Mutations in an antibody Fv against a heavy-metal-associated domain

This site mixes acidic side chains, a lysine, polar amides and nonpolar patches across helices and loops. A binder has to cover the nonpolar parts while compensating the charged and polar groups for the water they lose. The target is a heavy-metal-associated domain-containing protein from Eubacteriales, possibly a single domain of it. All structures and binding outcomes here are computed, and none is measured.

Target sequence: MNQVHYNVSGLINNPVKTQVKNVLEEIDGVQKVNIDLGRSTVEVHYNDPADDCSIRNAIEHVGCKVND

Starting Fv: VH: EVKLQESGPGLVAPSQSLSITCTVSGFDIKYKRINWVRQPPGKGLEWLGMIDSDDEKIYNSALKSRLSISKDNSKSQVFLKMNSLQTDDTARYYCARRHFPPGGTWGAYWGQGTSVTVSS VL: DIELTQSPASLAVSLGQRATISCRASKSVKLINSNLLFWYQQKPGQPPKLLIYLGSKRASGVPDRFWGSGSGTDFTLNIHPVEEEDAATYYCQHSLQNIRTFGAGTKLEIK

Structure prediction before any mutation:
């Protein structure tokens, strides 16, 4: 079980939160997605075949930006 | 490898209830969202609703009062129930999921659908 | 709710020519910088197959003769060159707010 925590800009409202959750849950291997609008964070728990790159790419496909 | 298979009653009388089961293999429905879609003969696709990993459900607003979606993660099954059937509920019923393989491009998995006829 | 209007309802195209299918949304399906619009192909007797996601990106296994374009409210699916296996009905679909609305479909026939 792997886990990532991202600071994400663009998490401005519930519609965006909903879309980020949707995209991440469609990734093979992603198991749990926690999104905190107030803190602008996304937490993802995952196994193979999911990885950090695919999770980050999916967040950015929505139009958000992962800050590290 | 990934398979979604719908099973239902085939023929149902008007005013009765429809129950359809989507049986899944190749992924764990506990962590994924599953959509239900129907298609009347010779007509277009109509989304019915979905259930997600948190057991949250969203339904087509026009049908919401008659629909119920549930699942049993241990059996890898998703259930669609529709009450008060009418003849215009005759359709092929599908369960479906979009997927995003790591390093790849997006795709979708659909079952073959199960035909339901609502007739006296 | 957002309505999707496809045009034409049907078209017949010669092998090797271009097919162009339009989808217009009653309200923008763009969230931030992403168009939440999808194109599906359905051949007779088969379930739908995802062709295009997020307005313009090809799904797994889809040849590059299929491409999507457009943004916001106006979207186009192009097929060039058209091949015999492309005879099917094509649907646009949006996924804004966890709602999935399909267009009425466009039937493509090969002359």
């Amino acid at each position: 079980m792997n886990q990532v925590h991202y600071n994400v800009s663009g998490l401005i409202n519930n519609p965006v939160k909903t879309q980020v959750k949707n995209v991440l849950e469609e990734i093979d291997g992603v198991q749990k997605v926690n999104i905190d609008l107030g803190r602008s964070t996304v937490e993802v728990h995952y196994n193979d075949p999911a990885d950090d790159c695919s999770i980050r790419n999916a967040i950015e496909h929505v139009g958000c930006k992962v800050n590290d | 490898e990934v398979k979604l298979q719908e099973s239902g009653p085939g023929l149902v009388a008007p005013s009765q209830s429809l129950s359809i089961t989507c049986t899944v293999s190749g992924f764990d429905i506990k962590y994924k969202r599953i959509n239900w879609v129907r298609q009347p003969p010779g007509k277009g696709l109509e989304w019915l609703g979905m259930i997600d990993s948190d057991d949250e459900k969203i339904y087509n607003s026009a049908l919401k009062s008659r629909l119920s979606i549930s699942k049993d993660n241990s059996k890898s099954q998703v259930f669609l129930k529709m009450n008060s059937l009418q003849t215009d509920d005759t359709a092929r019923y599908y369960c479906a999921r979009r997927h995003f393989p790591p390093g790849g491009t997006w795709g979708a998995y659909w079952g073959q659908g199960t035909s339901v006829t609502v007739s006296s | 709710d957002i309505e999707l209007t496809q045009s034409p309802a049907s078209l017949a195209v010669s092998l090797g020519q271009r097919a162009t299918i339009s989808c217009r949304a009653s309200k923008s399906v763009k969230l931030i910088n992403s168009n939440l619009l999808f194109w599906y192909q359905q051949k007779p007797g088969q379930p739908p197959k995802l062709l295009i996601y997020l307005g313009s990106k090809r799904a797994s296994g889809v040849p590059d003769r299929f491409w999507g374009s457009g943004s916001g409210t106006d979207f186009t699916l192009n097929i060039h060159p058209v091949e015999e296996e492309d005879a099917a009905t094509y649907y646009c679909q949006h996924s804004l707010q966890n709602i999935r609305t399909f267009g009425a479909g466009t039937k493509l026939e090969i002359k």

Numbering runs sequentially along each chain. Binder residues carry VH or VL, and all others belong to the target. Each mutant is built on and compared with the template, the best design so far.

The first mutant combines VH Asp52 to Lys, VH Arg97 to Gln and VH Phe100 to Tyr. The old residues form salt bridges with Lys21 and Asp28 and pack against Ile27 and Ala58, respectively. The combination is predicted to be detrimental to binding. No reliable pose emerges; removing both charge pairs may be responsible, though no mutation is isolated.

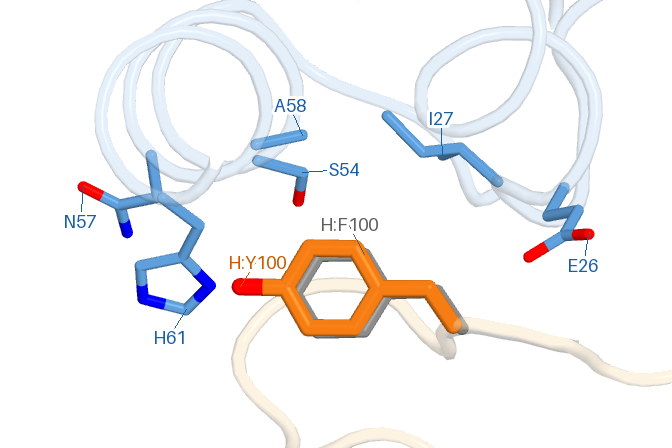
VH Phe100 to Tyr near Ile27 and Ala58, with the old side chain gray, the new one orange and target residues blue. Each close-up shows one of several predicted models, with close polar atoms joined by dashes; the text goes by what most predictions agree on, which may be fewer bonds.

Next come VH Lys32 to Gln, VH Arg33 to Ile and VL Ser95 to Asp. The lysine hydrogen-bonds to the backbone of Glu25, Ile27 and Val30, the arginine engages Asn22 and Glu25, and the serine grazes Gln19. Predicted affinity rises far above the template's, and this mutant replaces it. VH Gln32 keeps the Ile27 bond, VH Ile33 packs on Asn22 and Glu25, and VL Asp95 hydrogen-bonds to Gln19. Together, these contacts apparently outweigh the lost Glu25 salt bridge.

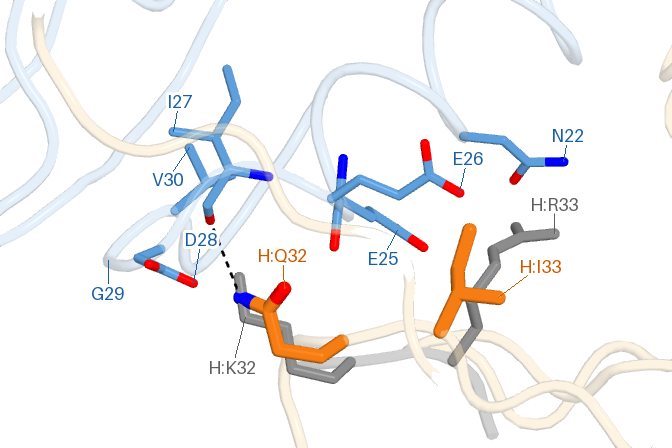
VH Lys32 to Gln and VH Arg33 to Ile beside Asn22, Glu25 and Ile27.

Another mutant carries VH Ile58 to His, VH Arg97 to His, VH His99 to Tyr and VL Leu31 to Val. The isoleucine brushes Asn22, the arginine and histidine both bond to Asp28, and the leucine lies against Val16 and Gln19. This variant is expected to lose affinity. Both bonds to Asp28 disappear and the shorter valine no longer packs on Gln19, and either loss could matter.

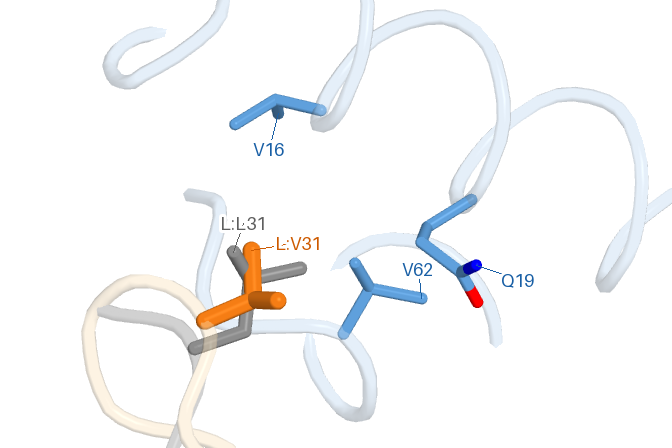
VL Leu31 to Val beside Val16 and Gln19.

VH Tyr31 to Trp, VH Asp52 to Ser, VH Arg98 to Gln and VL Leu36 to Val alter contacts with Gln31, Lys21, Glu26 and Gln19, respectively. The mutant is modelled as a weaker binder. The tryptophan adds packing on target Lys32, but the other replacements hardly reach their partners. The lost salt bridges to Lys21 and Glu26 are plausible causes.

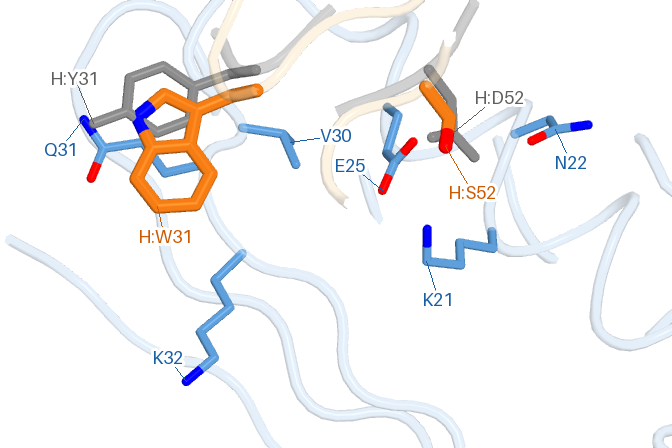
VH Tyr31 to Trp and VH Asp52 to Ser near Gln31, Lys21 and Glu25.

VH Arg98 to Asp changes a residue that packs against Glu26 and forms a salt bridge with it. The predicted effect on binding is severely detrimental. The model finds no dependable pose, probably because repulsion between carboxylates replaces an attraction.

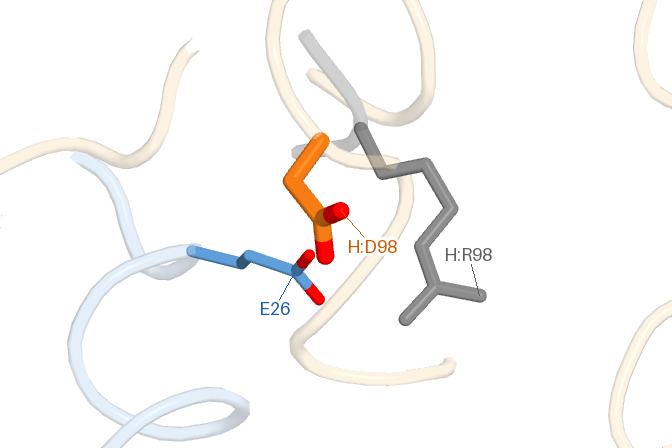
VH Arg98 to Asp near Glu26, laid onto the earlier design's pose.

VH His99 to Lys replaces a hydrogen-bond partner of Asp28. Computed affinity climbs above the template's, and the mutation is carried forward. The lysine only skims Glu26 and Asp28, so direct contact explains little, but its positive charge may suit this acidic patch at a distance.

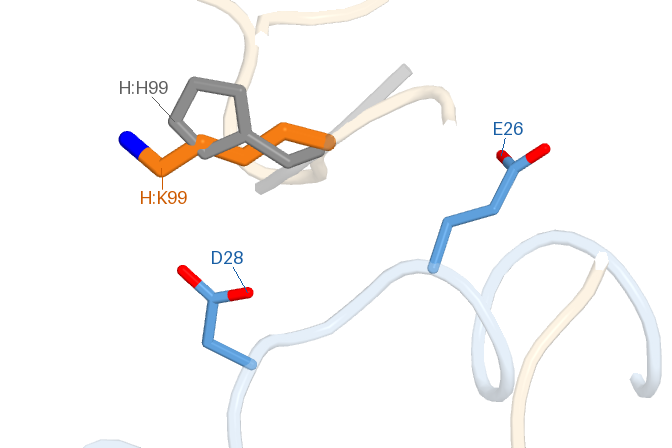
VH His99 to Lys near Glu26 and Asp28.

VL Ser34 to Val changes a residue that hydrogen-bonds to the backbone of His61 and Gly63 and rests on Val62. The variant is predicted to keep about the same affinity, and the template stands. Valine packs against the same residues, perhaps making up for the lost bonds.

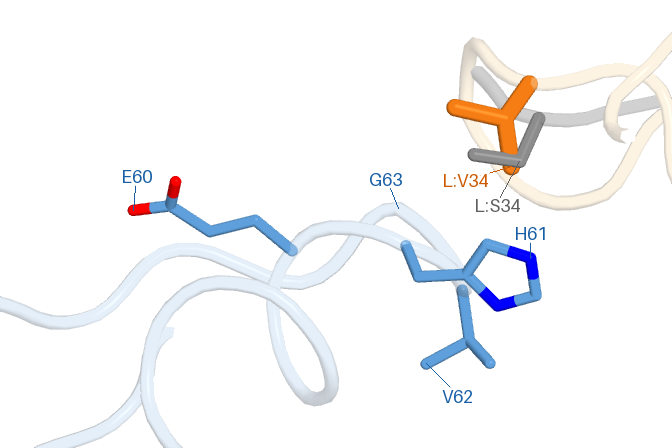
VL Ser34 to Val beside His61, Val62 and Gly63.

VL Ile32 to Leu reshapes a side chain lying on Gly10, Gly63 and Cys64. In the model it is about as effective a binder, and it is not adopted. Leucine trades Gly10 for Val16, apparently an even exchange of nonpolar contact.

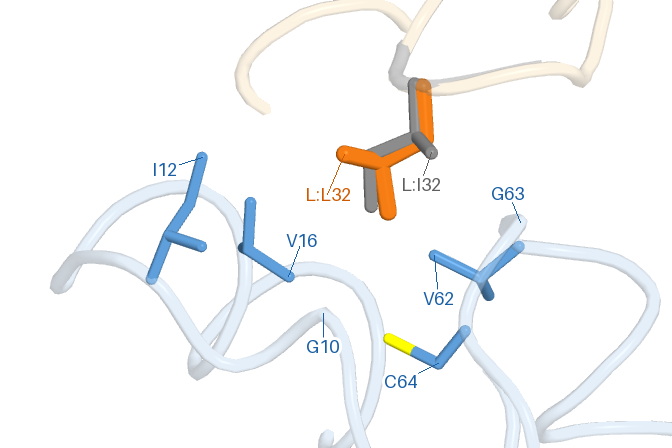
VL Ile32 to Leu among Gly10, Val16, Gly63 and Cys64.

VL Leu36 to Ser, VL Asn98 to Leu and VL Arg100 to Tyr are made together. The old residues respectively pack on Gln19, hydrogen-bond to Asn22 and form a salt bridge with Glu26. The set is predicted to be highly detrimental. All those interactions fade, although the new leucine packs on Thr18 and Asn22. Leaving polar groups without partners probably contributes.

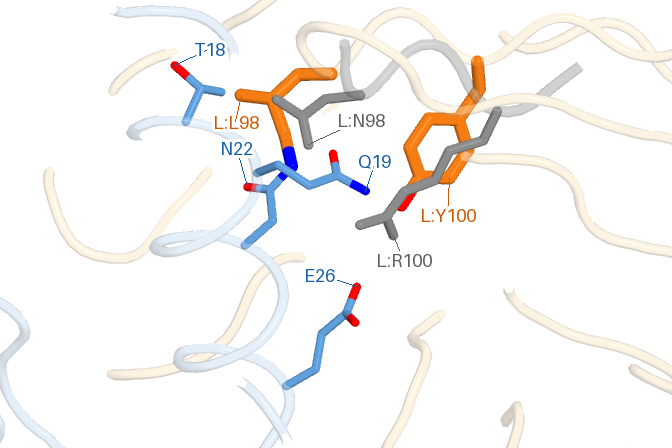
VL Asn98 to Leu and VL Arg100 to Tyr near Thr18, Asn22 and Glu26.

VL Ser34 to Asp and VL Leu36 to Phe revisit the contacts with His61 through Gly63 and with Gln19. Modelled affinity sinks below the template's. The aspartate keeps the Gly63 backbone bond but loses the one to His61, while the phenylalanine packs on Gln19 and Val62. A carboxylate may sit poorly near backbone carbonyls, but the ring could also be responsible.

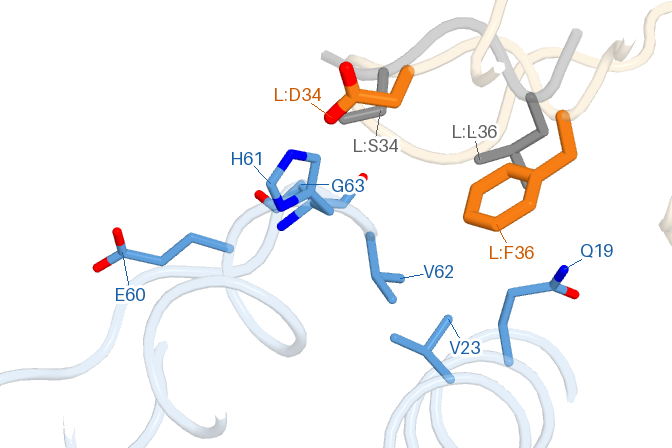
VL Ser34 to Asp and VL Leu36 to Phe near Gln19, His61, Val62 and Gly63.

VH Ile34 to Val shortens a CDR-H1 residue with no steady target contact. The variant is expected to gain affinity and becomes the template. Valine makes no steady contact either, but nearby VH Gln32 regains its bond to the Ile27 backbone. That bond also returns in mutants that bring no gain, so the cause is unclear.

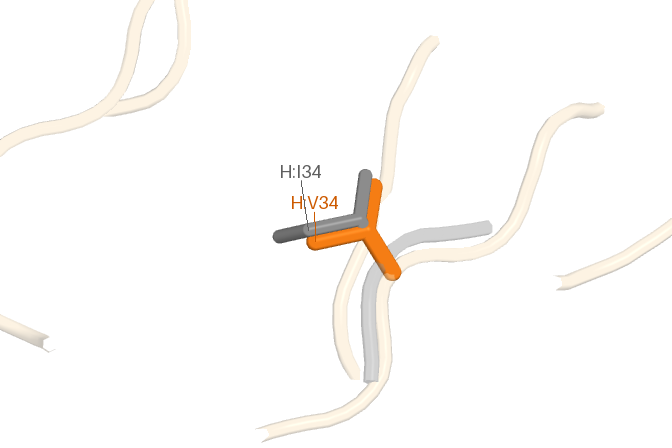
VH Ile34 to Val, with no target residue close enough to draw.

VL Ile32 to Leu and VL Ser34 to Val are now paired, at positions that contact the stretch from His61 to Cys64. This mutant is a weaker binder by prediction. Leucine adds no new partners, valine gives up the backbone bonds, and VL Asn98 stops packing on Thr18. Mutations that are neutral separately need not be neutral together on a changed template.

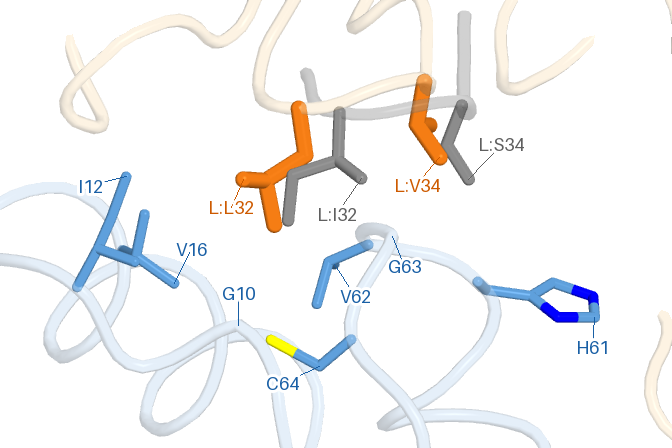
VL Ile32 to Leu and VL Ser34 to Val near Val62, Gly63 and Cys64.

VL Leu96 to Ile alters a residue with only a glancing contact to Gln19. The computed effect on binding is roughly neutral, leaving the template unchanged. Isoleucine is just as peripheral, which probably explains the tolerance.

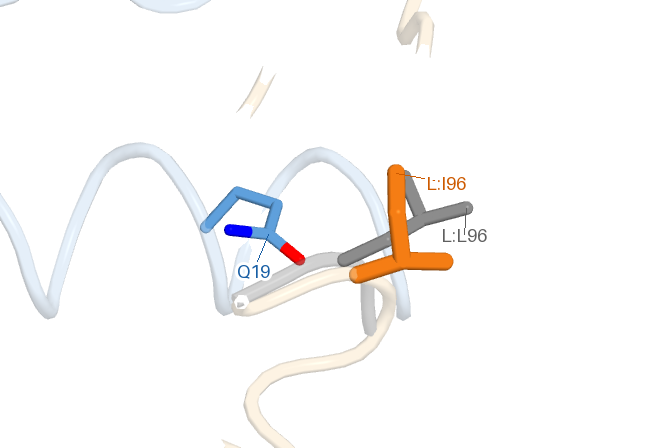
VL Leu96 to Ile near Gln19.

VL Ile32 to Leu and VL Ser34 to Val return with VH Pro101 to Ser and VL Leu36 to Arg. The proline grazes Ser54, and the old leucine packs on Gln19. Predicted affinity rises above the template's, and all four mutations are kept. VL Arg36 both packs on and hydrogen-bonds to Gln19, VL Leu32 spreads onto Gly10, Ile12 and Val16, and VH Lys99 pairs with Asp28. VH Ser101 makes no steady contact. Since the pair alone fares worse on the same template, the arginine, the serine or both seem to make the difference.

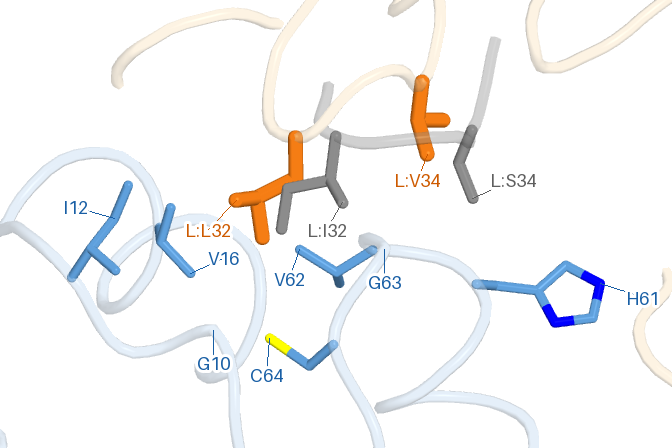
VL Ile32 to Leu and VL Ser34 to Val near Gly10, Ile12, Val16 and Val62.

VH Arg98 to Tyr again replaces a salt-bridge partner of Glu26. The variant is expected to lose affinity. The ring preserves packing but not the charge pair, suggesting, as with glutamine and aspartate, that positive charge matters here.

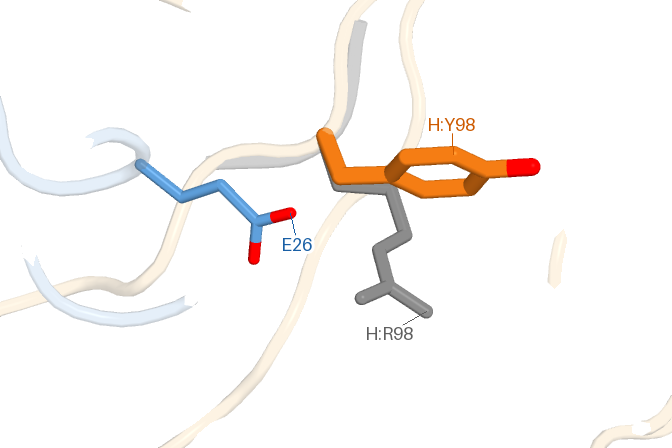
VH Arg98 to Tyr beside Glu26.

VH Ile29 to Val trims a CDR-H1 residue that has no lasting contact with the target. It is modelled as a comparable binder and is not retained. Valine also stays clear of the interface, consistent with the small effect.

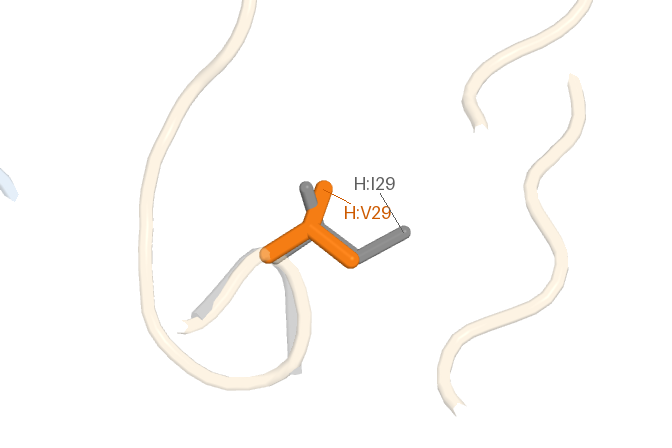
VH Ile29 to Val, with no target residue within drawing distance.

VH Ile58 to Thr accompanies VH Phe100 to Trp. The isoleucine now lacks a steady contact, while the phenylalanine packs among Val23, Glu26, Ile27, Asn57, Ala58 and His61. The pair is predicted to benefit binding and is kept. Tryptophan retains most of that packing and the backbone bond with Glu26, and adds a hydrogen bond to the Ser54 backbone. The threonine makes no steady contact, so the indole is the likelier cause, though it is not tested alone.

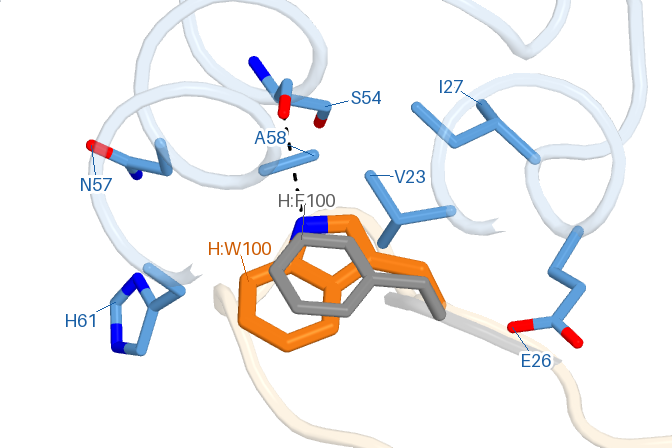
VH Phe100 to Trp among Val23, Ile27, Ser54, Ala58 and His61.

This mutant is the best overall, with a confidently modelled interface and predicted binding far better than the starting Fv's.

Final Fv: VH: EVKLQESGPGLVAPSQSLSITCTVSGFDIKYQIVNWVRQPPGKGLEWLGMIDSDDEKTYNSALKSRLSISKDNSKSQVFLKMNSLQTDDTARYYCARRKWSPGGTWGAYWGQGTSVTVSS VL: DIELTQSPASLAVSLGQRATISCRASKSVKLLNVNRLFWYQQKPGQPPKLLIYLGSKRASGVPDRFWGSGSGTDFTLNIHPVEEEDAATYYCQHDLQNIRTFGAGTKLEIK

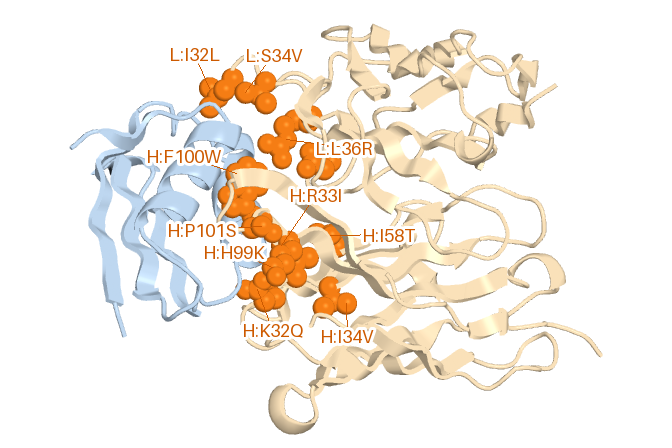
The final complex, with the target pale blue, the binder pale orange and side chains that differ from the start as orange spheres.

The predictions favor positive charge facing Glu26 and Asp28, most clearly arginine at VH 98 and lysine at VH 99. Combined mutants also support keeping VH Arg97, VL Arg100, VH Asp52 opposite Lys21 and VL Asn98 opposite Asn22. Charge is not required everywhere, since VH Gln32 and VH Ile33 serve well around Glu25 and Ile27.

The favored design places a large aromatic hydrogen-bond donor at VH 100, between the target's helices, and aliphatic side chains at VL 31, 32 and 34, against Val16, Val62 and Cys64. Gln19 is met by the polar VL Arg36 and VL Asp95. The predictions argue against an acid at VH 98, against removing the salt bridges to Glu26, Asp28 or Lys21, and against assuming that neighboring mutations simply add up.